Interviewer: The target is an SCP domain-containing protein from Betaproteobacteria, possibly just one domain: MICITSLPALRRAALPWLAAVLLGCGGGGDSAPPPQGTDSADTPAPTAPAATATCGLPDFSASVMARVNQWRASGANCGSQGVFAAAPPLVWNNLLTQAAAGHSQDMATHDFFSHTSLDGRALAQRIDAAGYAWSGIGENIAAGQTTVNQVVDGWIASPGHCANIMNPGFVDIGVACVPGSASASYRSYWTMDLARPR

The starting nanobody, numbered sequentially along its chain, is: EVQLVESGGGLVQAGGSLRLSCAASGSISSINIMGWYRQAPGKQRVVVASISIGGGTYYSNSVKGRFTISRDNAKNTVYLQMNSLKPEDTAVYYCWLEDEDAKNYWGQGTQVTVSS

A model of the two together, with the target as the first chain:
Amino acid sequence: MICITSLPALRRAALPWLAAVLLGCGGGGDSAPPPQGTDSADTPAPTAPAATATCGLPDFSASVMARVNQWRASGANCGSQGVFAAAPPLVWNNLLTQAAAGHSQDMATHDFFSHTSLDGRALAQRIDAAGYAWSGIGENIAAGQTTVNQVVDGWIASPGHCANIMNPGFVDIGVACVPGSASASYRSYWTMDLARPR
Amino acid sequence: EVQLVESGGGLVQAGGSLRLSCAASGSISSINIMGWYRQAPGKQRVVVASISIGGGTYYSNSVKGRFTISRDNAKNTVYLQMNSLKPEDTAVYYCWLEDEDAKNYWGQGTQVTVSS
Repeated sequence: MICITSLPALRRAALPWLAAVLLGCGGGGDSAPPPQGTDSADTPAPTAPAATATCGLPDFSASVMARVNQWRASGANCGSQGVFAAAPPLVWNNLLTQAAAGHSQDMATHDFFSHTSLDGRALAQRIDAAGYAWSGIGENIAAGQTTVNQVVDGWIASPGHCANIMNPGFVDIGVACVPGSASASYRSYWTMDLARPR
Repeated sequence: EVQLVESGGGLVQAGGSLRLSCAASGSISSINIMGWYRQAPGKQRVVVASISIGGGTYYSNSVKGRFTISRDNAKNTVYLQMNSLKPEDTAVYYCWLEDEDAKNYWGQGTQVTVSS
């Protein structure tokens, strides 16, 4: 099941901003994401290195895993999405991290904030290109946050993002952070990709 | 409520040029990405070019160096300058935009036909 949603963000604010999250997608309607086609022989592969997409934060993957799995172990009230019981811990996945890093790099380089890549790919195509075989996927994005706990707790405070993190059907996680340039709208661009393997 | 109106399509000989434009109207708070997709007969709709609010651009490999995308943010308008057109560029061209709420809007499409 592929679901993509974004929430509005205020530009150049000193506040942490959280992007919308897709939990489930129905077909139809004028708000649906575009059909994701590229010239198949022409589509460039993502180039951002996963190991360096940490915004320079120390112990990046360990810090993310610690905070995310702390929430999953305790359960969470996801507001309008309901109360989620404790869920099994997520496992760090390098292929999801590659997809997340590529998307954060795209957003940072081209100064946009969207679940849709500038080349037209949606989450499914980015994860497929990274080589992860999935039966379910989800994505959280954020921009401007400067610490791991800030972004994770911010996502938990947002109902749709919270429900993605707390979804007991997800098994694997990858997270990346890429700094924005001095002229970019945000100083940091975060992507969390979540998946259930096939 | 948002409407996209494309213009500038038509019939042109190979090697010629066309300029597409697409104006967005209605209740749009802010536009995040604008772009052009195309659909050739019997094919899937594919991205041709896109441009972000910050001016970042993407071009498919089949059009790089020949097409130029630009936007006028004050007019909520995106343009596609198409040079050195080839018969393979024949398609319906669709304007597309995504607003800051991640809502997507599509134009009706404009036919571009490139004769050999």

Designer: All structures here come from a model, and their effects on binding are computed, not measured.

Interviewer: The first mutant combines S52D and I53N in CDR2. S52 hydrogen-bonds to the backbone of target H110 and rests against F112, while I53 grazes target R11 and D111. What happens?

Designer: It ranks worse, with no reliable binding pose. A negative charge near target F112 and D111 may be unwelcome, but neither edit can be blamed alone. The starting design remains our template, the best so far.

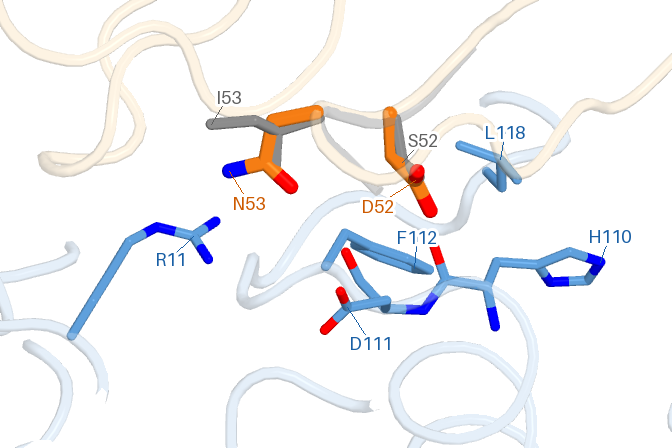
S52D and I53N laid onto the earlier pose near target H110, D111 and F112, with old side chains gray, new ones orange and target residues blue. Dashes in these pictures mark polar contacts in a single prediction; some don't hold up in repeat predictions, and the text doesn't count them.

Interviewer: What about I33T in CDR1, where isoleucine sits against target F112 and L118?

Designer: Predicted binding is weaker, and the model cannot place the binder with confidence. Threonine is smaller and more polar, so it probably covers those hydrophobic side chains less well.

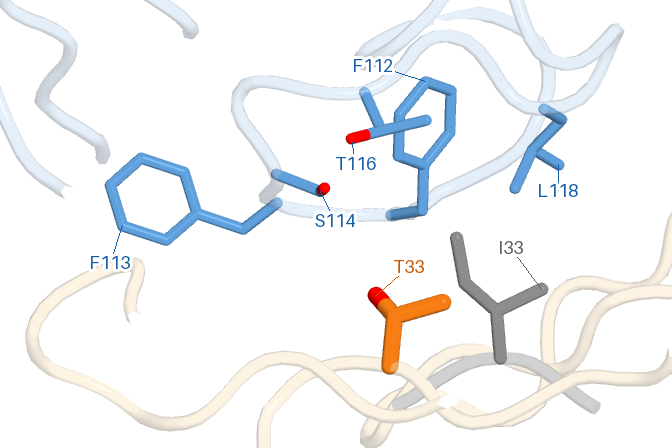
I33T with target F112, T116 and L118.

Interviewer: N104M changes a CDR3 residue that only brushes target D30. How does it fare?

Designer: It underperforms in silico and yields no dependable pose. Methionine may suit an acidic neighbor less than asparagine does, though so faint a contact explains little.

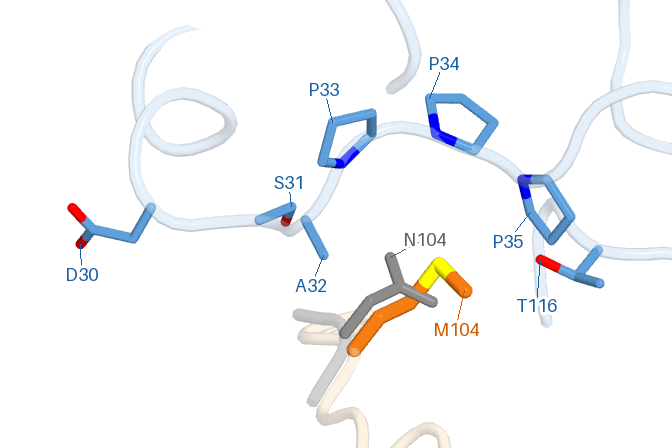
N104M beside the target stretch from D30 to P35.

Interviewer: And T57L? This CDR2 threonine lightly touches target H110 and L118.

Designer: That edit is expected to reduce affinity, and the binding pose becomes uncertain. There is no sign that a larger hydrophobic side chain gains anything from target L118.

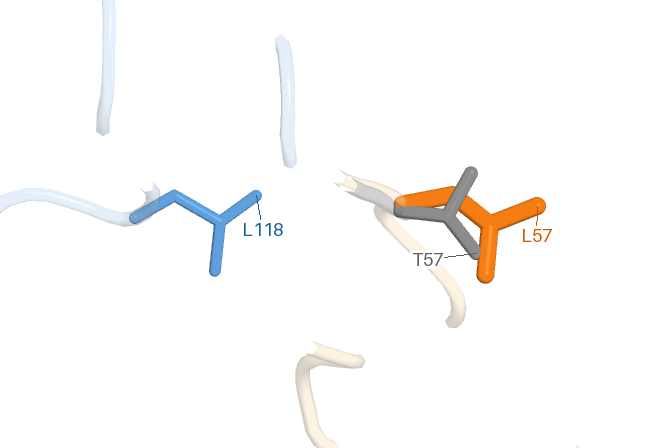
T57L near target L118.

Interviewer: What does T57S do to the same marginal contact?

Designer: It also ranks worse, again without a trustworthy pose. Serine keeps the hydroxyl but loses the branching, so threonine's shape may support the binder's own strand. T57 stays.

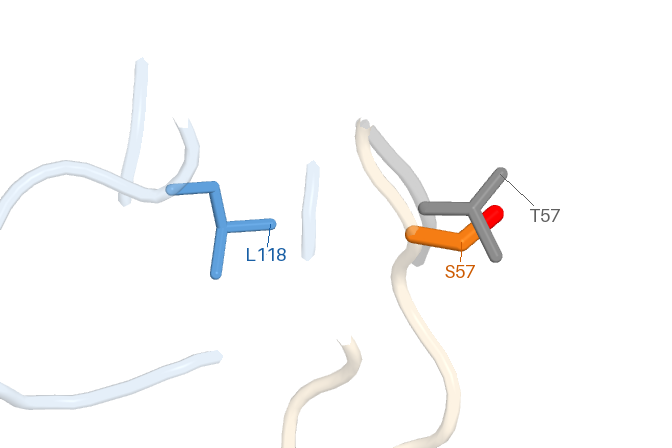
T57S near target L118.

Interviewer: Next are S30R and S52Y together. S30, in CDR1, has no consistent target contact, and S52 meets target H110 and F112. What is the result?

Designer: This mutant is predicted to bind more tightly and becomes the template. In a shifted pose, Y52 lies against target F112 and F113 and hydrogen-bonds to the F113 backbone, while binder N32 loses its bond to that backbone. Binder I33 gains contact with target T116, Q44 reaches target G37, and the N61 backbone bonds to target D42. Aromatic packing could help, but R30, despite making no lasting contact, may share the credit.

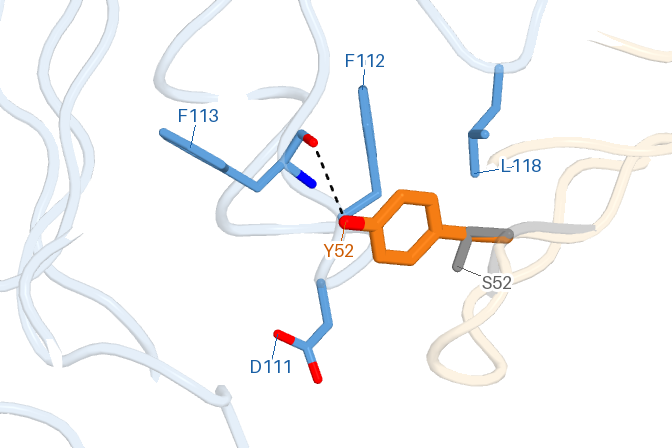
S52Y near target F112 and F113, with the old binder laid onto the new pose.

Interviewer: CDR1 residue N32 now has no regular partner on the target. What does N32L do?

Designer: Predicted binding is essentially unchanged. The leucine reaches target L7, but that hydrophobic contact brings no evident benefit, so the template keeps N32.

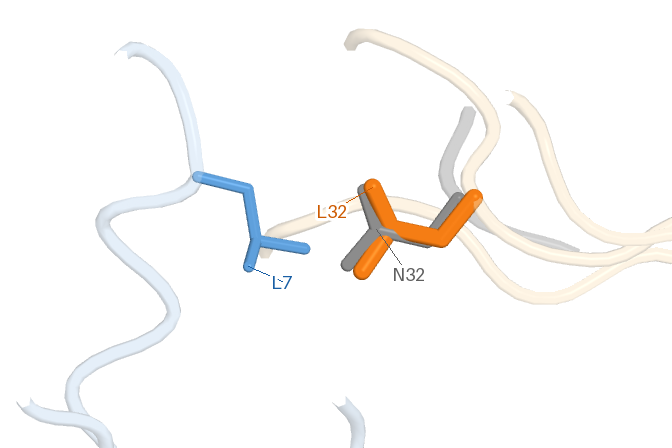
N32L with target L7.

Interviewer: How about G56A in CDR2, at the fringe of target H110, D111 and L118?

Designer: It outperforms the template in silico and is carried forward. Alanine skims the same residues, while binder Q44 loses its packing with target G37, and E98 with target T116. The contacts don't explain the gain, though alanine may restrict a flexible loop.

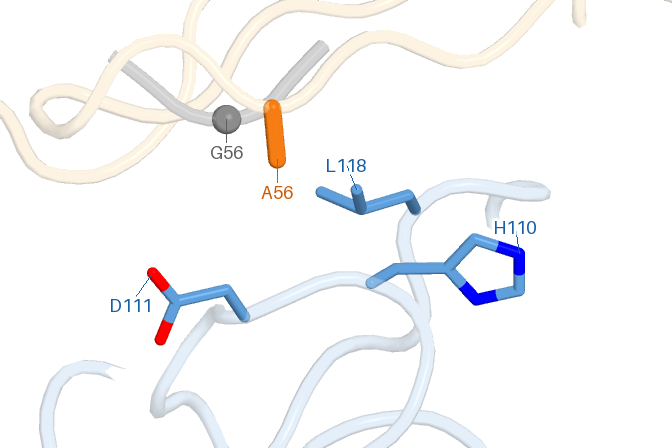
G56A with target H110, D111 and L118.

Interviewer: Y52S restores the serine, replacing a ring that lies against target F112 and F113 and bonds to the F113 backbone. What follows?

Designer: Predicted binding is much weaker, and no convincing pose emerges. This template seems to depend on the tyrosine's contacts, so Y52 is retained.

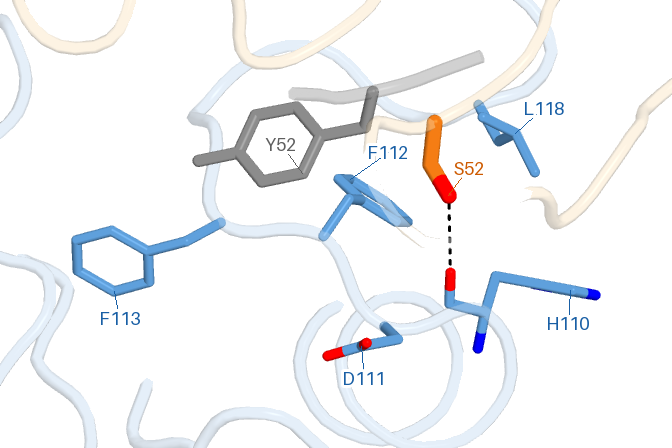
Y52S with target H110, F112 and F113.

Interviewer: What about N32L on this template, which carries A56 and has N32 just brushing target F113?

Designer: Here it is expected to enhance affinity, and it joins the template. The pose shifts, and L32 lightly touches target F113 and S114, which hardly accounts for the gain. Only G56A separates this mutant from the earlier N32L mutant, suggesting that leucine's value depends on its background.

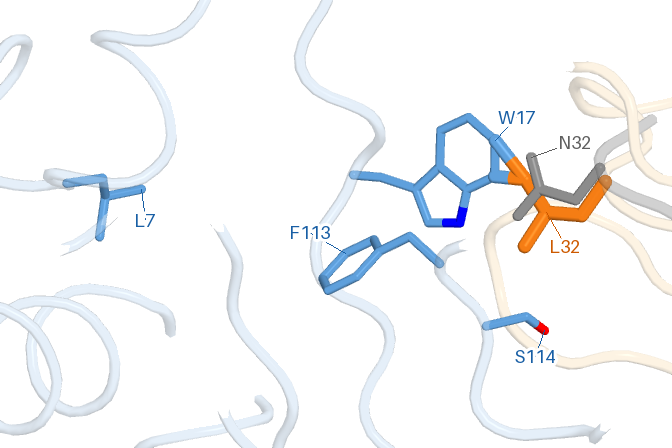
N32L with target L7, W17, F113 and S114.

Interviewer: Then L32Y puts a ring at that light contact with target F113 and S114. How does it compare?

Designer: It ranks far worse. Tyrosine grazes only target F113, so its extra bulk adds no packing. Its rigid shape or hydroxyl may fit poorly here.

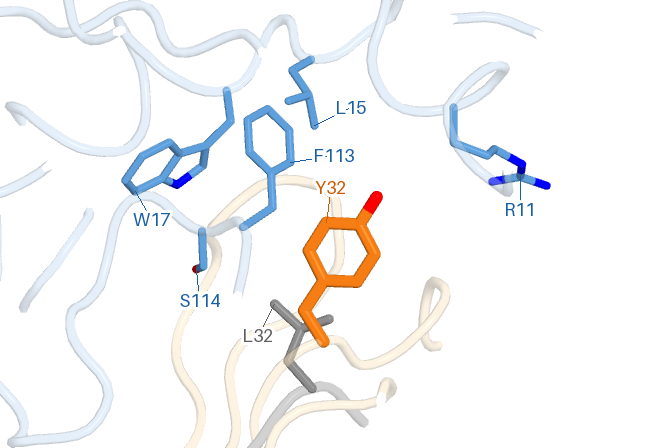
L32Y with target W17, F113 and S114.

Interviewer: And L32G, which removes the side chain beside target F113 and S114?

Designer: It is predicted to bind far more weakly, with no settled pose. Glycine offers no packing and may loosen CDR1. Together with the tyrosine result, this suggests a preference for a medium-sized side chain, and L32 stays.

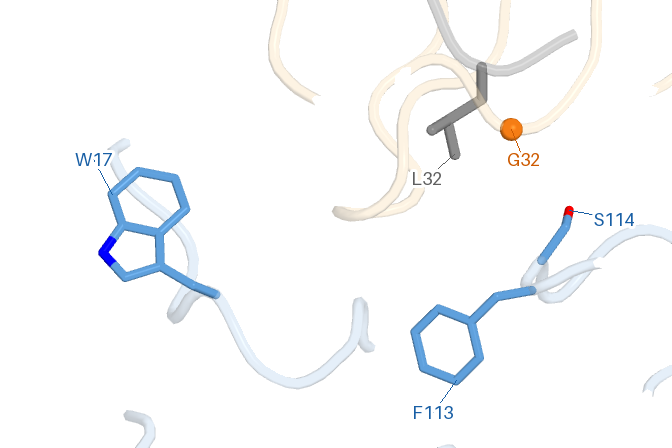
L32G with target W17, F113 and S114.

Interviewer: Y59N alters a CDR2 residue without persistent target contacts. Does it matter?

Designer: It ranks about the same. The pose moves, but asparagine finds no stable partner either, so this side chain probably contributes little to the interface. The template is unchanged.

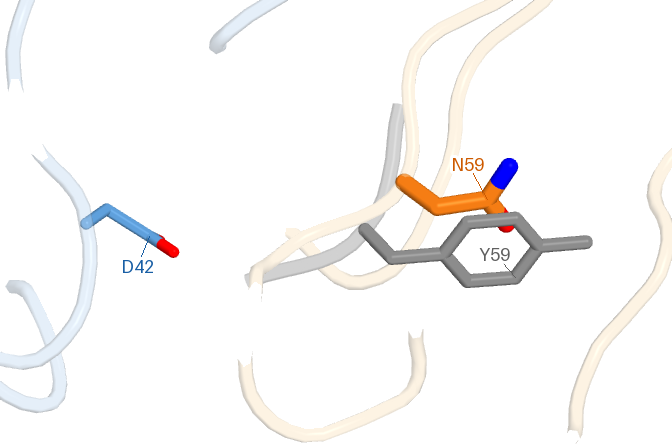
Y59N with target D42.

Interviewer: What about T57Y, where threonine now skims only target L118?

Designer: The mutant underperforms in silico. The pose shifts, yet tyrosine still makes only glancing contact with L118. Leucine, serine and tyrosine all trail threonine, consistent with a role in shaping the binder, although the contacts can't establish that.

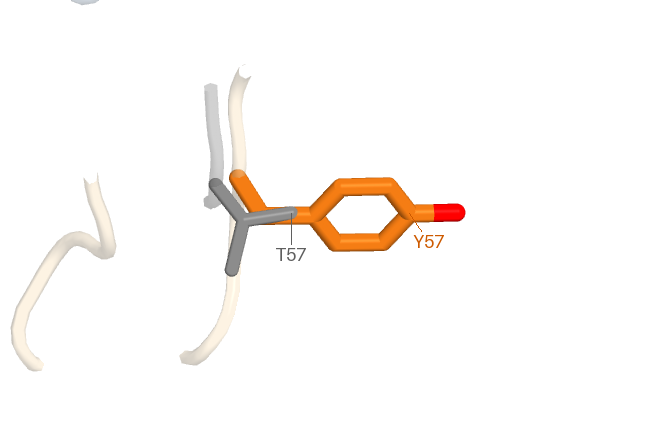
T57Y, with no target residue close enough to be drawn.

Interviewer: Y52W enlarges the ring that meets target F112 and F113, including the F113 backbone. What is predicted?

Designer: It is expected to reduce affinity sharply, and the model finds no credible pose. Tryptophan may be too bulky, and it lacks tyrosine's hydroxyl. Being aromatic is apparently not enough.

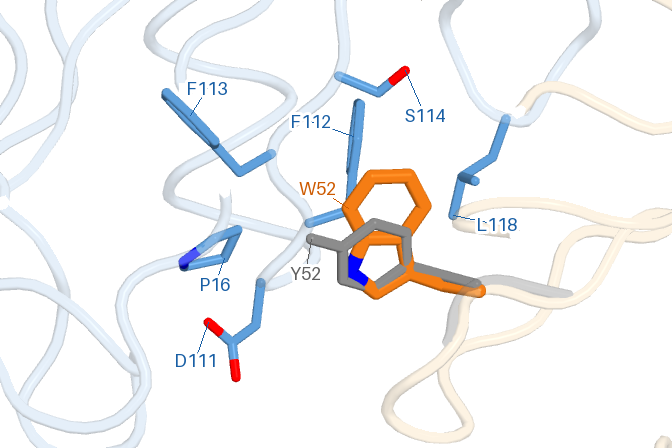
Y52W laid onto the earlier pose near target F112, F113 and S114.

Interviewer: And Y52S with L32 in place? The tyrosine still contacts target F112 and F113 and bonds to the F113 backbone.

Designer: Predicted binding is stronger, making this the new template. The pose shifts, and S52 rests against target F112. Binder S50 gains packing with target L118, and E98 now lies against target H115 and bonds to its backbone. E98 loses its bond to target S114, and I33 its contact with target T116. Only N32L distinguishes this from the earlier Y52S mutant, so leucine appears to permit an arrangement that no longer needs tyrosine.

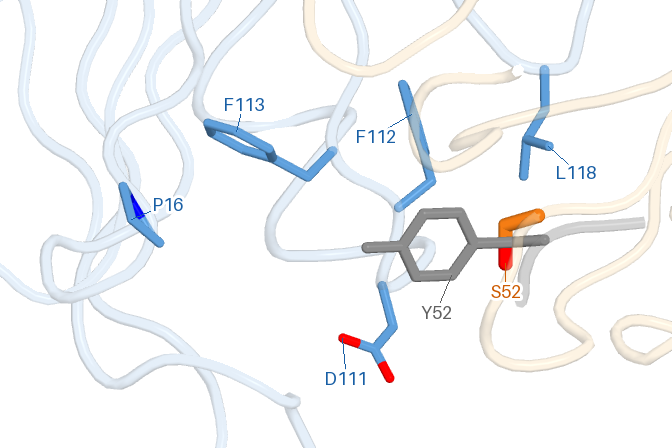
Y52S with target D111, F112, F113 and L118.

Interviewer: Which design is best overall?

Designer: That one. It carries S30R, N32L and G56A, ranks far better than the start, and has a confidently modelled interface. Its sequence is: EVQLVESGGGLVQAGGSLRLSCAASGSISRILIMGWYRQAPGKQRVVVASISIGGATYYSNSVKGRFTISRDNAKNTVYLQMNSLKPEDTAVYYCWLEDEDAKNYWGQGTQVTVSS

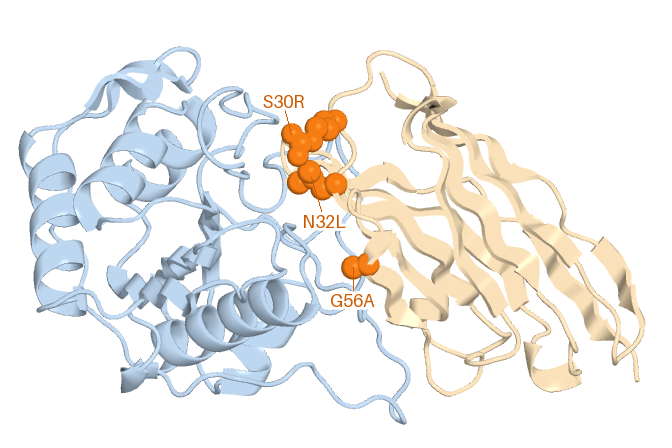
The final complex, with the target pale blue, the binder pale orange and side chains that differ from the start as orange spheres.

Interviewer: What does this target want from a binder?

Designer: The predictions favor a mix of hydrophobic packing and hydrogen bonds along the target loop from F112 to D119. Binder I33, S50 and Y58 surround target L118, with S50 also bonding to its backbone. V47 and Y58 meet target D119, and S52 meets target F112. In CDR3, W96 covers target T116, while E98 supplies hydrogen bonds to target H115 and T116. Binder L32 ends up against target L22 and S114.

The framework contributes too. Polar S60, N61 and S62 engage target D39, A41 and D42, and W106 lies against target P34 and P35. Most of these positions are never varied, so their preferences are inferred from contacts alone.

Among the varied positions, the predictions favor isoleucine over threonine at 33, alanine over glycine at 56, threonine at 57 and asparagine over methionine at 104. They disfavor tyrosine or glycine at 32, tryptophan at 52, and D52 paired with N53. R30 is never assessed alone. Above all, they favor choosing positions 32 and 52 together: with R30 and A56 present, tyrosine at 52 ranks better alongside N32, while serine ranks better alongside L32.